User: The target is Mitochondrial Translation Optimization from Cichlidogyrus casuarinus.

Target sequence: MSSETKVAFVNGHNQLRAALVDGPVNDQPRATSMQQMVWDEGLAATAQKKADTCDFAHDNSADRIPVGGAGKPIYEWIGQNLELLGSSDSNFNISKAMDDWWAENLDYNFQTSSCTNGKMCGHYTQMAWASTTNLGCAHKICPETSDMPMPWALVVCNYAPGGNIVGVKPYQIP

Starting minibinder: MRRRVRFEVDEDASDEEVIEAALRHPDGVDAAMEAYEEKHRVEDDPERRRKYRRLAFAIYRRLRGR

This is the structural model for those sequences.
Amino acid sequence: MSSETKVAFVNGHNQLRAALVDGPVNDQPRATSMQQMVWDEGLAATAQKKADTCDFAHDNSADRIPVGGAGKPIYEWIGQNLELLGSSDSNFNISKAMDDWWAENLDYNFQTSSCTNGKMCGHYTQMAWASTTNLGCAHKICPETSDMPMPWALVVCNYAPGGNIVGVKPYQIP
Amino acid sequence: MRRRVRFEVDEDASDEEVIEAALRHPDGVDAAMEAYEEKHRVEDDPERRRKYRRLAFAIYRRLRGR
Repeated sequence: MSSETKVAFVNGHNQLRAALVDGPVNDQPRATSMQQMVWDEGLAATAQKKADTCDFAHDNSADRIPVGGAGKPIYEWIGQNLELLGSSDSNFNISKAMDDWWAENLDYNFQTSSCTNGKMCGHYTQMAWASTTNLGCAHKICPETSDMPMPWALVVCNYAPGGNIVGVKPYQIP
Repeated sequence: MRRRVRFEVDEDASDEEVIEAALRHPDGVDAAMEAYEEKHRVEDDPERRRKYRRLAFAIYRRLRGR
């Protein structure tokens, strides 16, 4: 992965998270604080291993642990966002993955910790998870199959400590 | 990610019926996606494994308008 792509993922996450601190963002309340995420080469390596499978489904948190990372508290739970981008979107654009994930804020109800029926919000809440500190992402251009009749991109981001803990809000409000 | 399976549809349902059920389900598309990830993980029959992946792809593509 190019250094420009790494910077785009990290800066993209941190800019969006900073927007919540400066908030509100749409109906999402202002956050008291957000940890700056740092790039984690180990999480990027396990994200690449997942992307290389070309399998649009989450792996297990244990599969995301970096080499030499077993037993470290930060890796006890590792979150994951996946994105499927079709080749008909022409050129691959990692900003589209982050845009799709972040746009879920429009469907998230912070007060009730719930998502609008028929929508998905877990990608947004993981990106907005204030206590997450480490990010590693990867992508793969995957071949067409009978179920995907054209080439597609699998984007994978791994997050440590992972978010989306049941009953816990993604961040604190003033 | 949390393992909570709250989405069930008849195994004989068409893909469109499954997608519509997912879009109307009160616990949302997340519940359906997790259910088919789990079904795929534990299923030994190759045809049913392919079906569960196909359904997950179809639901996600409908959600994103793809």

All structures and binding outcomes here are computed predictions, not measurements. What does the binder mutation H40R do?

Model: H40R is predicted to bind better and is kept. The starting design has no reliable placement on the target, whereas R40, in helix 2, forms a salt bridge with target D55. Arginine's reach and dependable positive charge probably help anchor the binder.

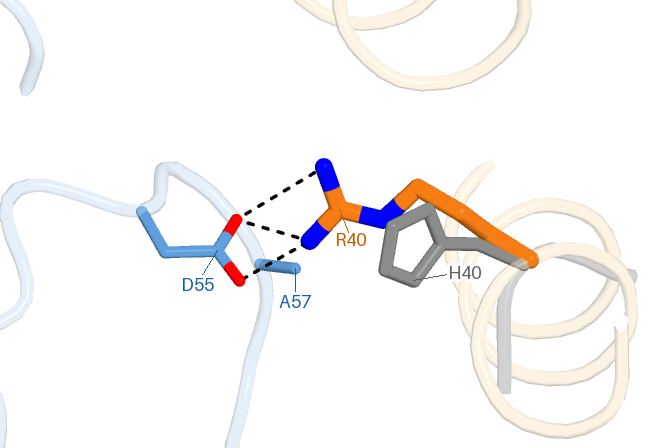
H40R beside target D55 and A57, with the old side chain gray, the new one orange and target residues blue. These views use one predicted model apiece and draw its polar contacts as dashes; only those that persist from model to model count as bonds in the text.

User: What about Y60L with R64L?

Model: This design ranks far lower and is dropped. In helix 3, Y60 rests against target F56, E83, L84 and M120 and hydrogen-bonds to E83, while R64 contacts target D100 and pairs with E104. Leucines cannot make those polar bonds, and the binder's placement becomes uncertain, though neither mutation is isolated here.

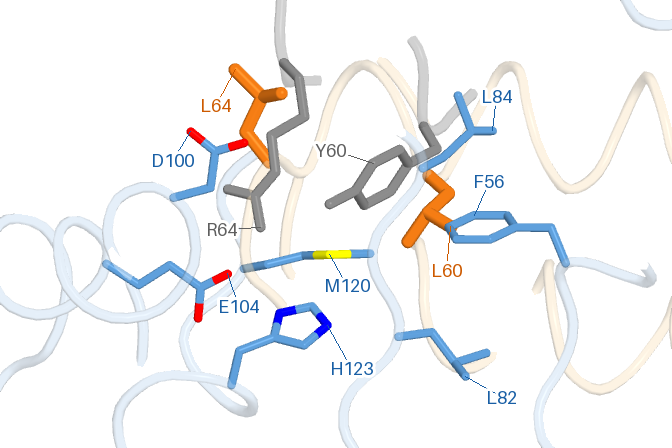
Y60L and R64L laid onto the earlier design's pose, near target F56, L84, D100 and E104.

User: And R64H alone?

Model: R64H is predicted to bind more weakly, so arginine stays. No convincing complex emerges. Histidine, shorter and mostly neutral, probably cannot replace the salt bridge to target E104.

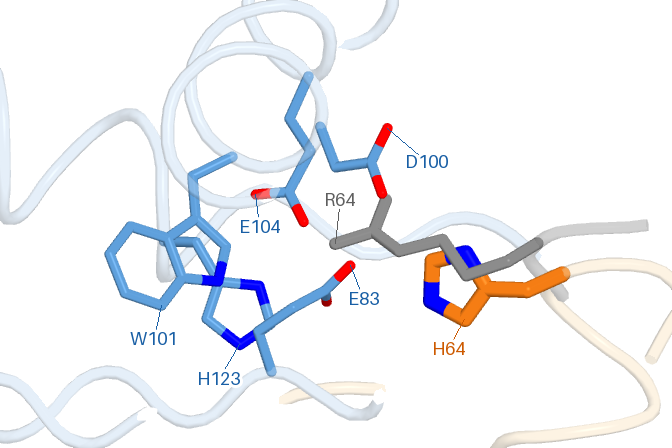
R64H with target E83, D100 and E104.

User: How does F57L fare?

Model: The predicted effect is positive, and F57L carries forward. In helix 3, leucine retains phenylalanine's contacts with target F56, D147 and M148 but gives up L84 and W152. Binder R54 also loses its packing against target D147. A smaller hydrophobic side chain may fit more comfortably, but the contacts alone do not explain the gain.

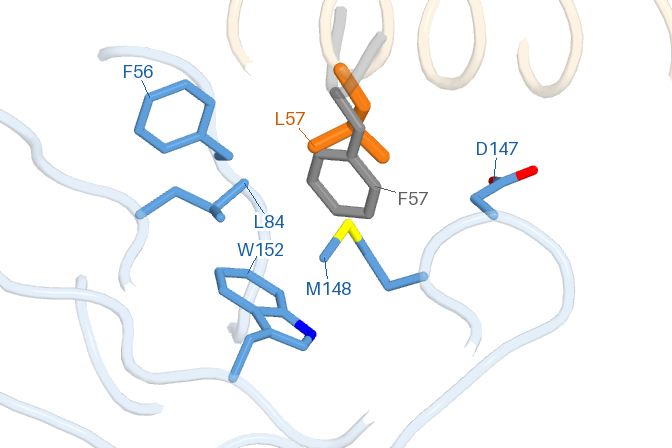
F57L among target F56, L84, D147, M148 and W152.

User: What happens with P26T and V29M?

Model: The pair is predicted to bind far worse and is discarded. Loop residue P26 only grazes target C115 and N117, while V29, in helix 2, sits against target G118 and M120 and shares a backbone hydrogen bond with K119. The mutant has no dependable binding position, perhaps because methionine crowds the site or losing proline loosens the loop.

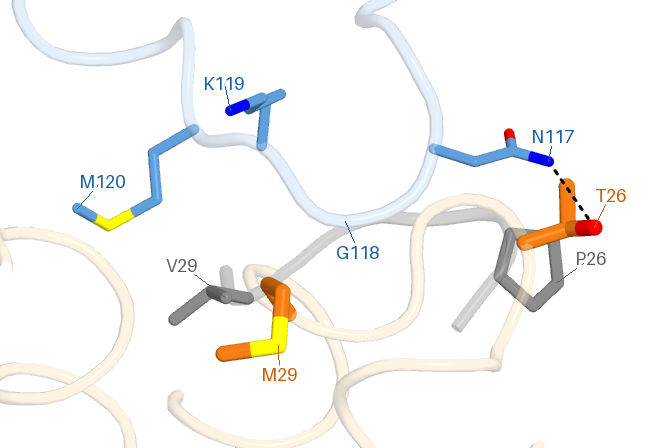
V29M and P26T near target N117, G118, K119 and M120.

User: How about R64L with R66M?

Model: Together they are predicted to be highly damaging, so both arginines stay. R64 pairs with target E104, and R66, at the binder's tail, forms salt bridges with target E83 and D100. The mutant cannot be placed reliably, plausibly because neutral side chains leave this acidic patch without partners.

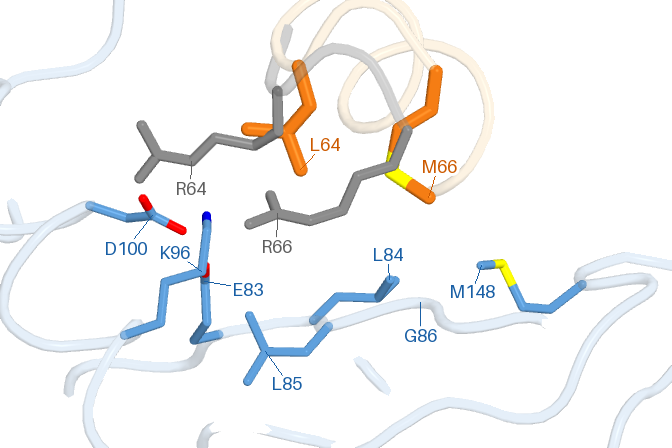
R66M and R64L near target E83, L84, K96 and D100.

User: What does R66E do?

Model: R66E ranks far lower and is rejected. The salt bridges to target E83 and D100 and a hydrogen bond to the L84 backbone disappear, leaving glutamate just brushing target L84 and G86. Although target K96 is nearby, the acidic residues appear to decide which charge suits this spot.

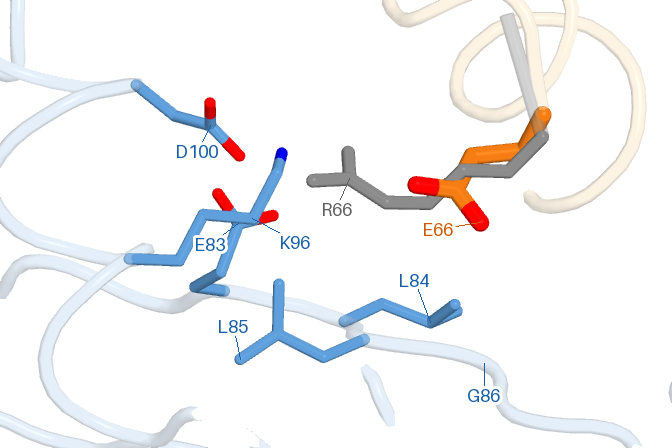
R66E with target E83, L84, G86, K96 and D100.

User: And H25A with D30E?

Model: This design is predicted to bind more tightly and becomes the best design so far. Loop position 25 skims target N117 and G118 with either side chain. In helix 2, E30 keeps aspartate's contact with target M120 and adds a hydrogen bond to the G122 backbone, while binder V29 loses its backbone bond to target K119. Glutamate's extra reach may help, but the credit cannot be separated from H25A.

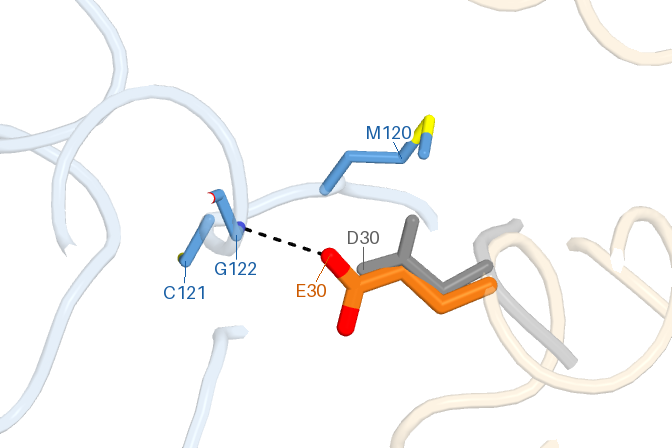
D30E beside target M120, C121 and G122.

User: What about R40H with L57F?

Model: The predicted effect is strongly negative, so R40 and L57 remain. H40 makes only faint contact with target D55 in place of the salt bridge, while F57 regains target L84 and W152. Among other shifts, binder R53 switches its salt bridge from target D147 to D55. The result agrees with the earlier single mutations, which this pair reverses.

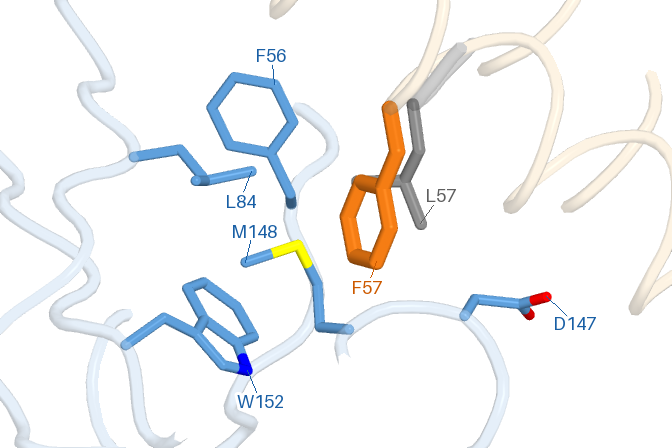
L57F among target F56, L84, M148 and W152.

User: How do R50E, K51R and L63Y fare together?

Model: The design ranks higher, and all three helix 3 mutations carry forward. Y63 keeps leucine's packing against target K119 and M120 and adds a hydrogen bond to the M120 backbone. The backbone bond to target G118 passes from binder L23 to A25. Position 51 has no lasting target contact either way, and position 50, previously free, now puts a negative charge near target D147. Tyrosine seems the likeliest contributor, but it is not tested alone.

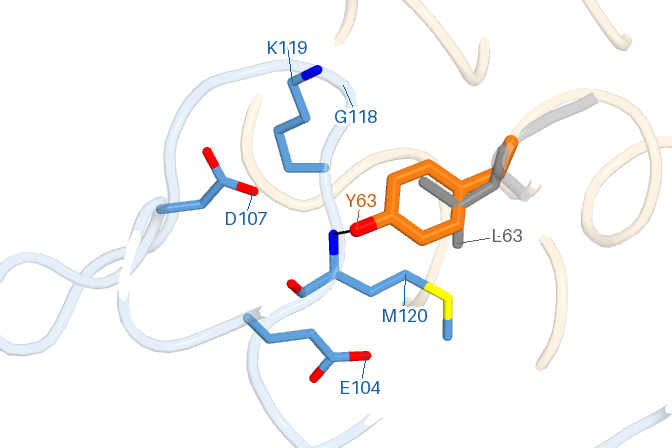
L63Y near target E104, D107, K119 and M120.

User: What does R48K do?

Model: R48K is predicted to be tolerated, ranking about level, and is not adopted. Neither side chain at this helix 3 position steadily touches the target.

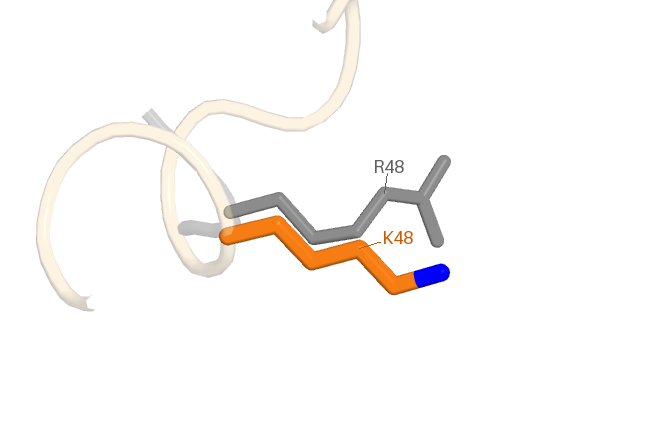
R48K, with no target residue close enough to draw.

User: And R64N?

Model: R64N is predicted to bind far more weakly and is dropped. In the best design so far, R64 forms salt bridges with target E83 and E104 and lies against D100. Asparagine hardly reaches target E83, L84 and D100, and binder Y60 loses its packing against E83. As with histidine, a short, neutral side chain seems inadequate.

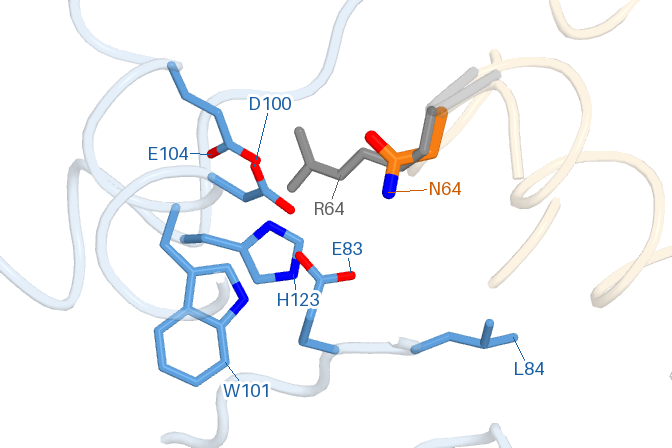
R64N with target E83, L84, D100 and E104.

User: What about M1R, R24H and Y63P?

Model: This combination ranks lower and is set aside. At the binder's N-terminus, M1 rests on target W77, which R1 only grazes. Position 24, in helix 1, stays marginal. P63 contacts target G118 and hydrogen-bonds through its backbone to K119, but loses tyrosine's hold on M120. Proline may also distort helix 3, although the individual effects are unresolved.

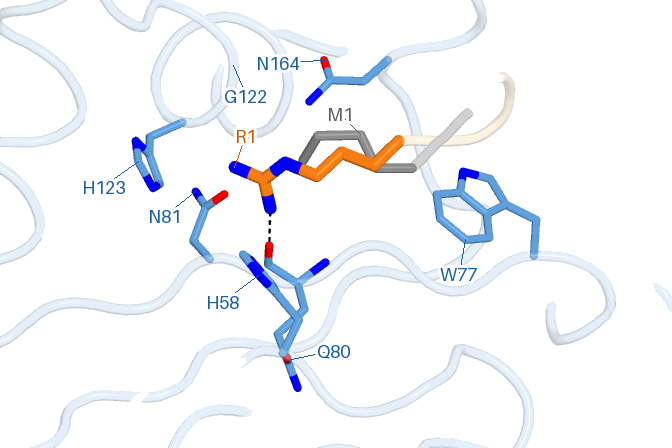
M1R near target H58, W77 and N164.

User: How does R53L fare?

Model: R53L is predicted to bind worse, so R53 stays in helix 3. Its salt bridge with target D147 gives way to glancing contacts with D55 and D147, and binder R64 loses its bridge to target E83. This acidic edge apparently prefers a positive partner.

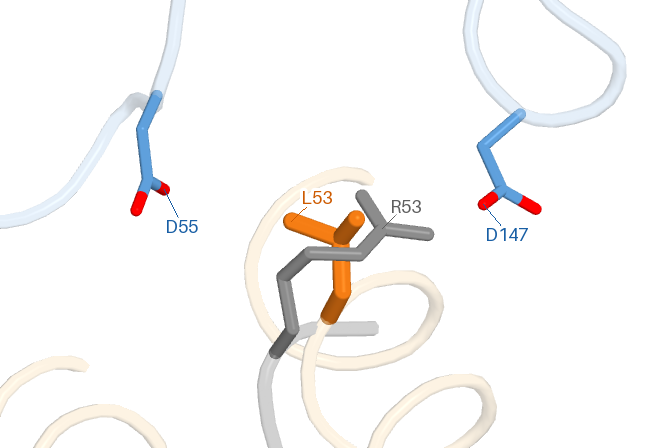
R53L beside target D55 and D147.

User: What happens with Y60L alone?

Model: Y60L is predicted to be severely damaging and is not kept. Tyrosine spans target F56, L84 and M120 while hydrogen-bonding to E83, but with leucine no reliable complex emerges. The broad ring and its hydroxyl may both matter.

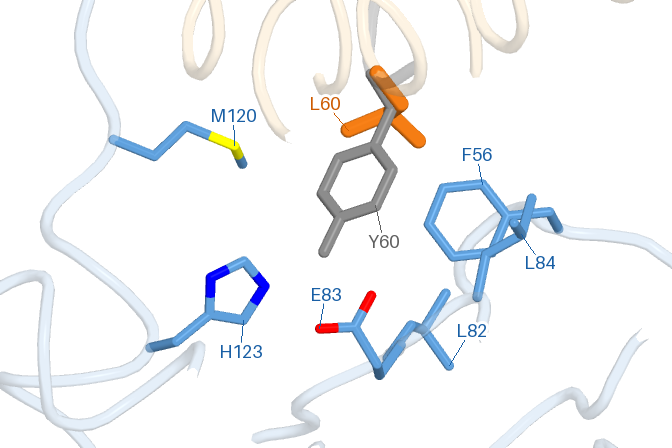
Y60L laid onto the earlier design's pose, among target F56, E83, L84 and M120.

User: And R2N with R54N?

Model: The pair ranks far lower, and neither is retained. R2, in the N-terminal loop, lies against target W77, whereas N2 merely brushes target V166. In helix 3, position 54 contacts target D147 with either side chain. Losing arginine's contact with the aromatic ring could contribute, as could removing positive charge near D147.

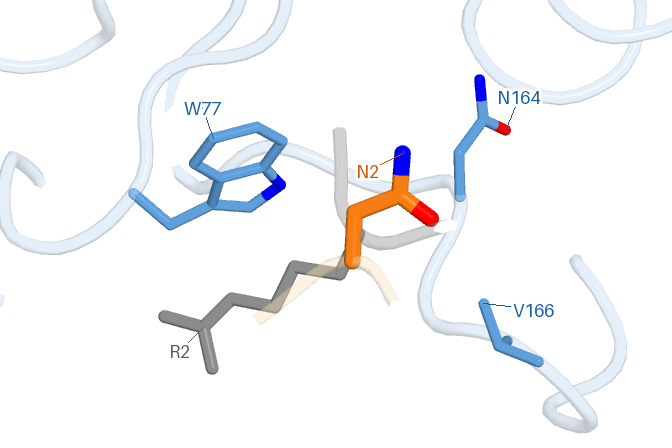
R2N near target W77, N164 and V166.

User: What about L23D, Y60H and R64K?

Model: The predicted effect is strongly negative, and the design is discarded. Beforehand, L23 in helix 1 scarcely touches target G118, while Y60 and R64 engage the surface around target E83. Afterwards, the binder's position is uncertain. Keeping a ring at 60 and a positive charge at 64 does not suffice in this combination, though L23D may share the blame.

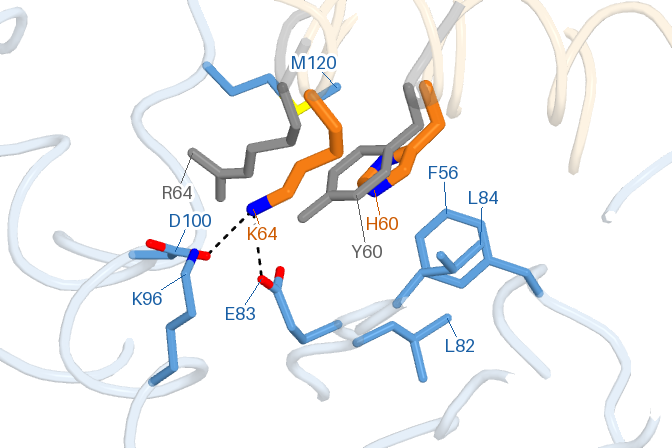
Y60H and R64K near target F56, E83, L84, D100 and M120.

User: Which design is best overall, and what does this target want?

Model: The best design carries H25A, D30E, H40R, R50E, K51R, F57L and L63Y. It ranks far higher than the start, and its interface is predicted with confidence.

Final sequence: MRRRVRFEVDEDASDEEVIEAALRAPDGVEAAMEAYEEKRRVEDDPERRERYRRLALAIYRRYRGR

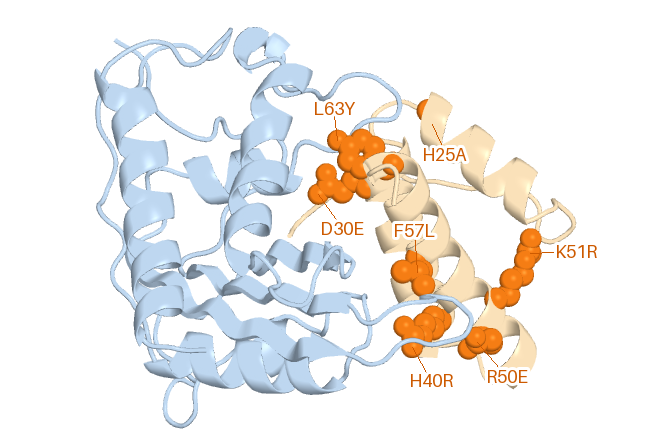
The final complex, with the target pale blue, the binder pale orange and side chains that differ from the start as orange spheres.

The predictions favor a hydrophobic center flanked by arginines. Binder Y60 covers target F56, L84 and M120 and bonds to E83, supported by binder V29 and M33 against M120. At binder position 57, leucine is preferred to phenylalanine beside target F56 and M148.

Around that center, long, positive side chains meet the target's acids: binder R40 pairs with D55, R53 with D147, R64 with E83 and E104, and R66 with E83 and D100. Binder E30 and Y63 hydrogen-bond to the target backbone at G122 and M120, and binder M1 and R2 rest on target W77, though the evidence for these positions comes from combined mutations.

The predictions disfavor leucine at binder position 60, shorter neutral residues at 40, 53 or 64, and a negative charge at 66. Less directly, they caution against proline at 63 and the pairs P26T with V29M and R2N with R54N.